The site on this DNA polymerase beta domain protein region from Natranaerobiales poses a problem of mixed chemistry. Acidic side chains, which are costly to bury without partners, lie among aromatic and aliphatic ones that favor shelter from water. The binder, an antibody Fv, has to accommodate both.

Target: MEVKKICEILSDYFSKEEKVACVYLFGSTVNDDVKKNNDIDVAILFEENCSSFNRFDKRLEYASKLEDIFQKEVDVVNLESCDLYFIRQVMLNNILVLEKNRDRRVSFEVKQRKLFFDMKHLYDRYYDQMLKRLERGEEDG

Starting binder: VH: QVQLVESGGGVVQPGRSLRLSCAASGFPIRAVNTHWVRQTPDRGLEWVAIIQGTTGDKFYADSVKGRFTISRDNYKNTLYLQMNSLRAEDTAVYFCARRDDSLPFSHHLDYWGQGTLVTVSS VL: DIQMTQSPSTLSASVGDRVTITCRASQSIRHHLAWYQQKPGKAPKLLIYKRSNLQTGVPSRFSGSGSGTEFTLTISGLQPDDFVTYYCLQYNSGYTFGQGTKVEIK

The two are predicted to dock like this:
Amino acid sequence: MEVKKICEILSDYFSKEEKVACVYLFGSTVNDDVKKNNDIDVAILFEENCSSFNRFDKRLEYASKLEDIFQKEVDVVNLESCDLYFIRQVMLNNILVLEKNRDRRVSFEVKQRKLFFDMKHLYDRYYDQMLKRLERGEEDG
Amino acid sequence: QVQLVESGGGVVQPGRSLRLSCAASGFPIRAVNTHWVRQTPDRGLEWVAIIQGTTGDKFYADSVKGRFTISRDNYKNTLYLQMNSLRAEDTAVYFCARRDDSLPFSHHLDYWGQGTLVTVSS
Amino acid sequence: DIQMTQSPSTLSASVGDRVTITCRASQSIRHHLAWYQQKPGKAPKLLIYKRSNLQTGVPSRFSGSGSGTEFTLTISGLQPDDFVTYYCLQYNSGYTFGQGTKVEIK
Repeated sequence: MEVKKICEILSDYFSKEEKVACVYLFGSTVNDDVKKNNDIDVAILFEENCSSFNRFDKRLEYASKLEDIFQKEVDVVNLESCDLYFIRQVMLNNILVLEKNRDRRVSFEVKQRKLFFDMKHLYDRYYDQMLKRLERGEEDG
Repeated sequence: QVQLVESGGGVVQPGRSLRLSCAASGFPIRAVNTHWVRQTPDRGLEWVAIIQGTTGDKFYADSVKGRFTISRDNYKNTLYLQMNSLRAEDTAVYFCARRDDSLPFSHHLDYWGQGTLVTVSS
Repeated sequence: DIQMTQSPSTLSASVGDRVTITCRASQSIRHHLAWYQQKPGKAPKLLIYKRSNLQTGVPSRFSGSGSGTEFTLTISGLQPDDFVTYYCLQYNSGYTFGQGTKVEIK
């Protein structure tokens, strides 16, 4: 299935979801590295007024329903709950599938980028190795 | 290098309190989600709690909810577990843990401390 | 809540043997399964994530398979250091470990 079609299906599915602010496609599918059984990786930025418990339950519901639609393995992550450098990795290589709340998205992305580089100065060796991997694109399926 | 070192374990009576510490080095603790996991010989490994790095949101296993509190001190780069109203079944080795940032698209735990023993007995 | 049932609880084998350890989930966890190795007195060490992906530095004699509710860890050609305990972990909905499998020398 082509990436464009995946994005269309994701956009249609999430357009009805009130608590979803943004949807990103990330991972190997973004680079069209479809050699074998590529998983579909979806990151969700929820609205600020969504409780953490509701975000957790919805993530699982989304993954299950999307697997039924795509007939492929689908991972859904709550982007804001991920580790700082994982968020950075997603932000460096993604497709913005749906943007229902631009102010929320821009505020989140600016905050996360600033926080990432602030933290980098504290632990330069560790983050430097991670940044080199992100810049080169580590093969990990 | 990422390192996690637990401390504060010991022997306490049921109903008492104990605070565990996990000193982190090689990364800022507020940049990652950190967890407590405990282990007993008969029940094996059991996840206990998480504090999310950037948000500070906290979640607990049902078995400890209302009795245990996860927290951190970003200045000391230290994770804590405050354990109140301790019970015999809380006897375990307690580990702190985090995921490996070199593994994108993963939520499993890869970096673990060595653990600290908590014994709850009369 | 997702329950993880690991079998067998104990497994006797010899150096060079091929062994299989199974984890069964009470409901589908899709592909969100990890396998850990734990030596006595040490923290768990990640072997396999996403049911079949080998962690960096883990020997190729370890392999994982399965999907949905049933997953296996296979060790082809057991080495002396492999006679330790293994756990599965589901991370699809919360975190639930299997109860462990101790691999003992026959």

Every structure and binding change here is computed by a structure prediction model, and none is measured. Binder residues are marked VH or VL and numbered sequentially along each chain; unmarked residues are the target's. Each design modifies the incumbent, the best binder so far.

## Design 1: CDR-L1

Does VL R30G gain or lose affinity relative to the incumbent?

Prediction: It loses affinity. The arginine packs against E67, forms a salt bridge with it and hydrogen bonds to the V74 backbone. The variant cannot be placed reliably, but glycine has no side chain for these jobs, which probably explains the loss.

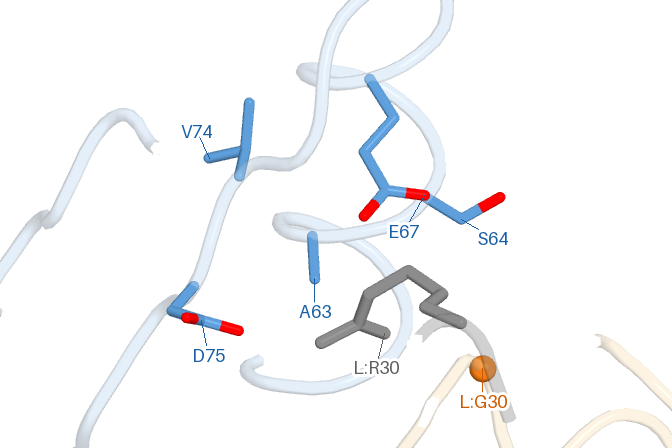
VL R30G near E67 and V74, with the old side chain gray, the new residue orange and target residues blue. Here and below, any dashes link polar atoms that lie close in one sampled model; the text goes by what most predictions agree on, which may be fewer bonds.

## Design 2: CDR-H3

The budget covers only variants that improve binding. Does VH F105M qualify?

Prediction: It doesn't; binding is flat. Phenylalanine rests against F26 and G27, whereas flexible methionine lies against D75. Nearby loop contacts with F86 and Q89 also lapse, so the ring seems dispensable at this stage.

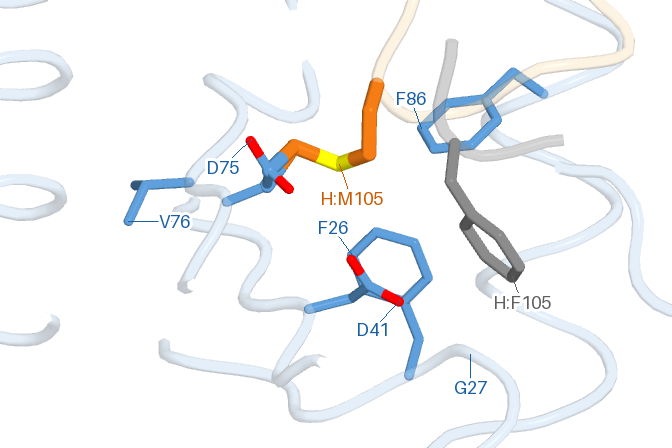
VH F105M with F26, G27 and D75.

## Design 3: CDR-H1

What does VH N33Q do to binding?

Prediction: Binding becomes much weaker. Asparagine hydrogen bonds to the S81 backbone, while its own backbone bonds to D83. The variant has no trustworthy modelled position. Glutamine keeps the amide but adds a methylene, suggesting that reach matters here.

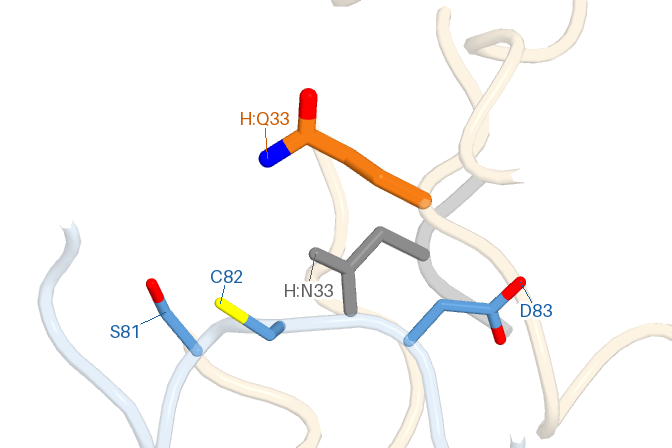
VH N33Q beside S81, C82 and D83.

## Design 4: CDR-H3 and VL framework

Should we expect VH F105N with VL Y49D to boost binding?

Prediction: No, expect little change. The smaller, polar asparagine only grazes F26, D41 and F86, and neither residue at VL 49 makes lasting contact. The binder shifts, gaining a salt bridge from VH D57 to R55 but losing contacts with F86, Q89 and V74. These changes may cancel.

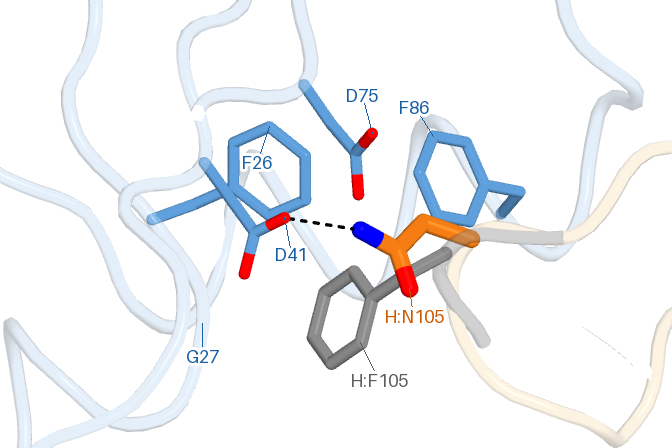
VH F105N with F26, D41 and F86.

## Design 5: CDR-H3

Is affinity gained or lost with VH D101V?

Prediction: It is gained, and this design becomes the incumbent. Both residues pack against Y85, but valine does so without holding a charge against the aromatic ring. That relief plausibly outweighs a lost hydrogen bond to D83 and the approach of VL R30 to the like-charged R59.

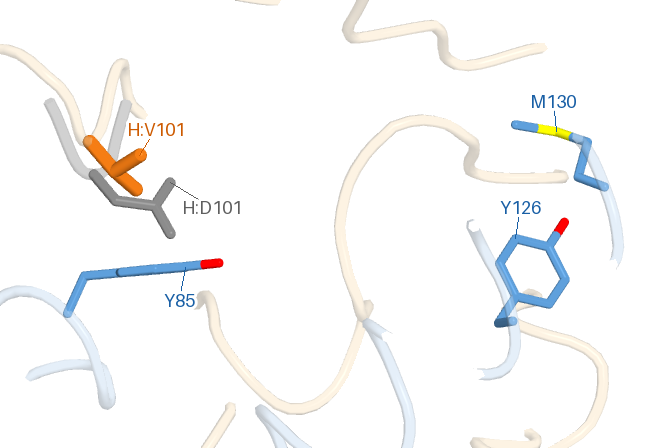
VH D101V beside Y85.

## Design 6: CDR-H2

If only improved binders earn a place in the budget, does VH G53A qualify?

Prediction: It qualifies; binding rises sharply, making this the incumbent. Glycine has no stable contact, while alanine's methyl group packs against D83. Neighboring VH T54 trades L84 for I87 and a hydrogen bond to the C82 backbone. The methyl probably fills a small gap and may steady the loop.

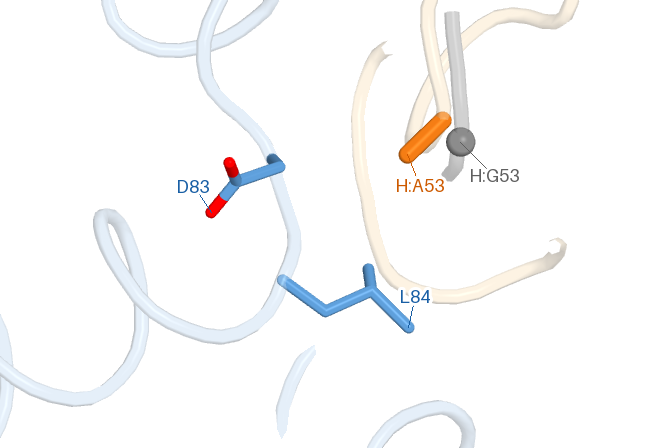
VH G53A beside D83 and L84.

## Design 7: CDR-H3

What consequence does VH V101T have for binding?

Prediction: Essentially none, so valine stays. Threonine has the same branched shape and also packs against Y85. Since a hydroxyl is tolerated, aspartate's drawback is more likely its charge or shape than polarity as such.

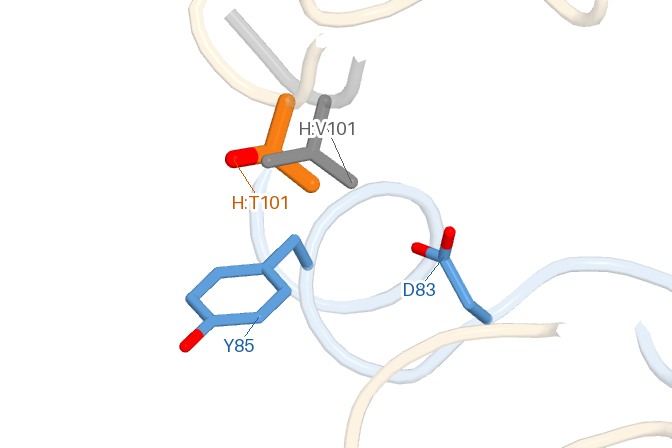
VH V101T with D83 and Y85.

## Design 8: CDR-H3

Is VH F105W with VH H107K likely to boost binding?

Prediction: No, expect a decline. In the incumbent, VH F105 now touches F26, G27, F86, Q89 and V90, and tryptophan adds no partner. Histidine packs against F86, whereas lysine merely brushes S81. Extra bulk or a charge beside this hydrophobic patch could be responsible.

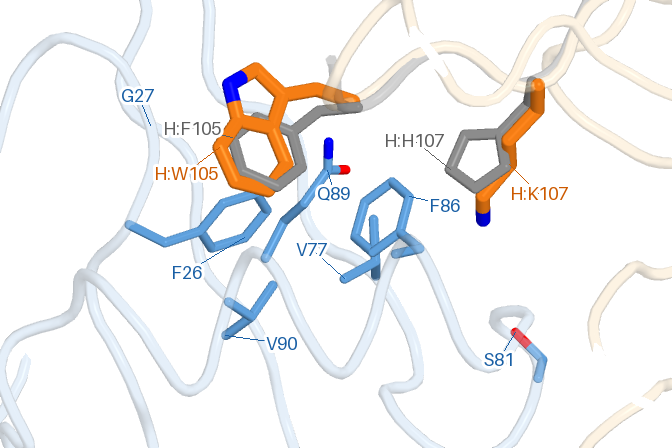
VH F105W and VH H107K with F26, S81, F86 and V90.

## Design 9: CDR-H2 and CDR-L3

Does the variant with VH Q52E and VL S93A gain or lose affinity?

Prediction: It gains affinity, and both substitutions enter the incumbent. Glutamate keeps glutamine's packing against S81 and adds a hydrogen bond. Serine scarcely reaches R59 and L60, while alanine settles against the nonpolar F56 and L60. Either substitution, or both, could supply the gain.

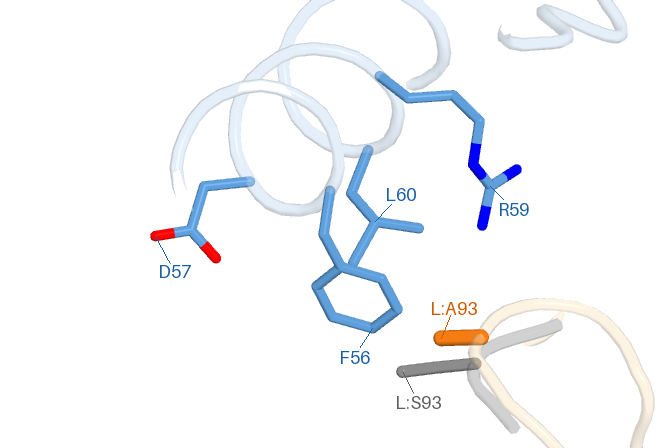
VL S93A with F56, R59 and L60.

## Design 10: CDR-H1

We can afford only variants that bind better. Does VH R30E qualify?

Prediction: It doesn't; binding goes down. Arginine's long chain lies against L115 and M119, and the shorter glutamate retains only M119. Adjacent VH A31 loses its packing with L84 and Y85, so the cost may come from unsettling the loop.

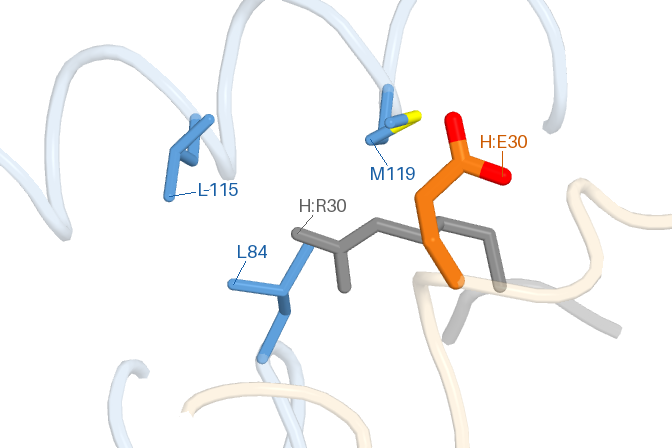
VH R30E with L84, L115 and M119.

## Design 11: CDR-H2 and CDR-H3

How do VH E52R and VH F105Y together affect binding?

Prediction: Binding becomes far weaker. Arginine still touches S81 but loses glutamate's hydrogen bond, and contacts with S52 and L60 disappear elsewhere. Tyrosine keeps phenylalanine's partners and adds a bond to the Q89 backbone. The large, charge-reversing arginine is the likelier cause, though it is not tested alone.

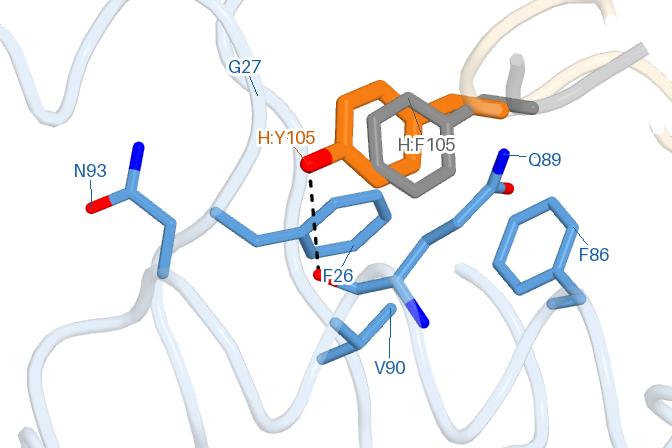
VH F105Y with F26, F86, Q89 and V90.

## Design 12: CDR-H2 and CDR-H3

Should we expect a boost from VH T54S with VH H107L?

Prediction: Yes, a boost is likely, and the pair joins the incumbent. Serine gives up threonine's contacts with C82 and I87 for a hydrogen bond to Q112. Leucine packs against F86 as histidine does, but offers a wholly nonpolar surface. Credit cannot be divided, and the gain comes even though VH E52 loses its bond to S81 and VH R30 its packing.

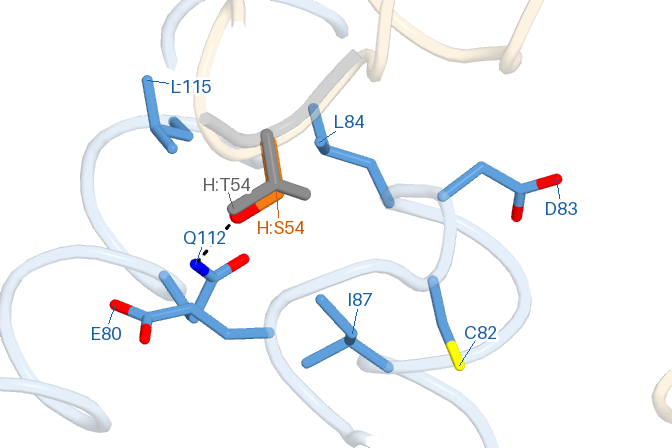
VH T54S with C82, I87 and Q112.

## Design 13: CDR-H2

Would VH A53D gain or lose affinity against the incumbent?

Prediction: It loses a great deal. Alanine fits against D83, while aspartate leaves that contact and only skims L84. A larger, negative side chain beside the target's carboxylate probably suffers both crowding and repulsion.

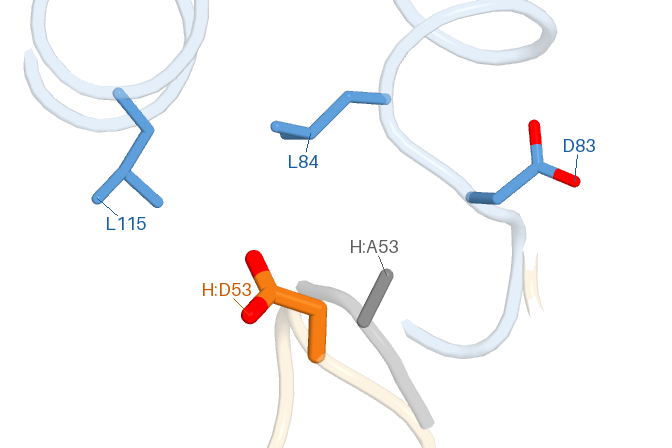
VH A53D beside D83 and L84.

## Design 14: CDR-H3 and CDR-L3

With funds only for stronger binders, does VH F105W plus VL A93W qualify?

Prediction: It doesn't; binding falls. The VH tryptophan keeps phenylalanine's partners and adds G27, and the VL tryptophan touches F56 and L60 just as alanine does. The contacts do not explain the decline, although bulky rings may strain the fit.

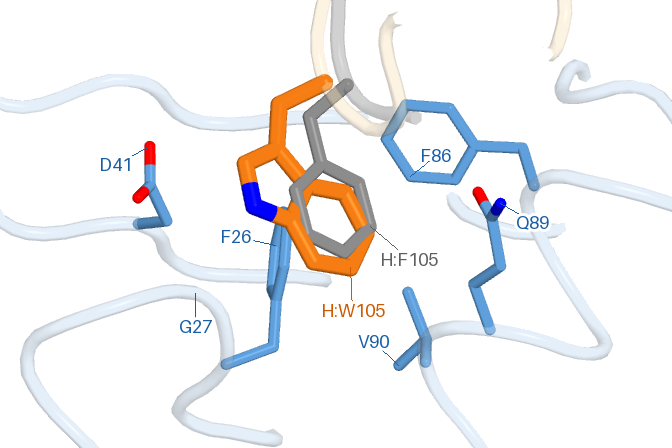
VH F105W with F26, G27, F86 and V90.

## Design 15: CDR-H1

What happens to binding with VH R30T and VH A31L?

Prediction: It becomes weaker. Threonine packs against M119, where arginine now only grazes L84 and L115. Leucine keeps alanine's contacts, including the backbone bond to L84, and adds F116 and K120. However, VH P28 leaves M119 and VL R30 loses a salt bridge with D75, so the added packing may come at the expense of fit elsewhere.

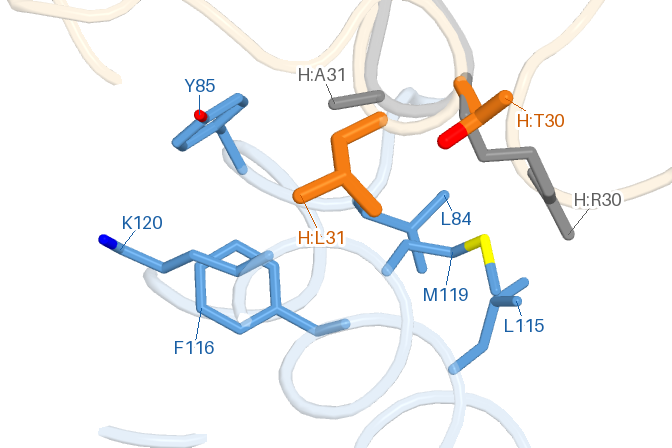
VH R30T and VH A31L with L84, F116, M119 and K120.

## Design 16: CDR-H1 and CDR-H3

Can we expect VH N33H with VH F105S to boost binding?

Prediction: No, expect a steep decline. Histidine preserves the bond to the S81 backbone and the D83 contact, and also presses on C82. Serine exchanges phenylalanine's packing with F26, F86, Q89 and V90 for a hydrogen bond to D41. Either could hurt, though enlarging VH N33 is also costly in design 3.

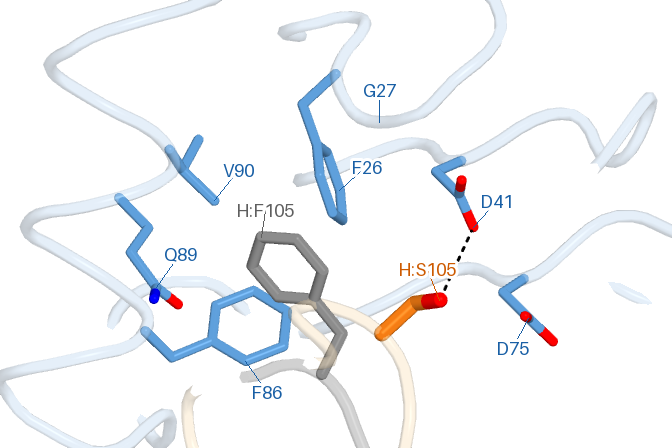
VH F105S with F26, D41, F86 and V90.

## What the predictions favor

The best binder is design 12, predicted to bind far better than the start. It carries VH Q52E, G53A, T54S, D101V and H107L, plus VL S93A.

Final binder: VH: QVQLVESGGGVVQPGRSLRLSCAASGFPIRAVNTHWVRQTPDRGLEWVAIIEASTGDKFYADSVKGRFTISRDNYKNTLYLQMNSLRAEDTAVYFCARRDVSLPFSLHLDYWGQGTLVTVSS VL: DIQMTQSPSTLSASVGDRVTITCRASQSIRHHLAWYQQKPGKAPKLLIYKRSNLQTGVPSRFSGSGSGTEFTLTISGLQPDDFVTYYCLQYNAGYTFGQGTKVEIK

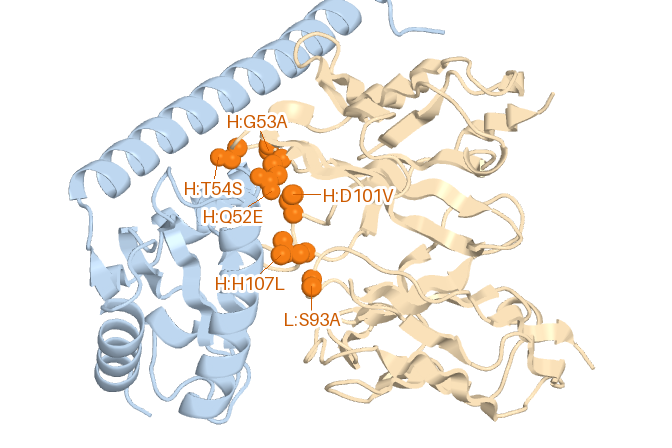
The final complex, with the target pale blue, the binder pale orange and side chains that differ from the start as orange spheres.

The predictions favor a close fit along the target's S81 to F86 stretch: asparagine at VH 33, alanine at VH 53 and an uncharged, branched residue at VH 101. VH A31 bonds to the L84 backbone and VH R99 pairs with D83. VH E52, VH S54, VH L107 and VL A93 are supported only as members of pairs. Phenylalanine at VH 105 covers the hydrophobic patch around F86, though smaller residues are tolerated there in the starting binder.

The acidic E67, D75, D39 and E73 are met by basic residues, VL R30, VL K50 and VL R51, of which only the first is tested. The predictions argue against removing that arginine, enlarging VH N33, or placing acids at VH 30, VH 53 or VH 101. Combinations that add bulk at VH 31, VH 52, VH 105 or VL 93 also fare worse, even when they touch more of the target.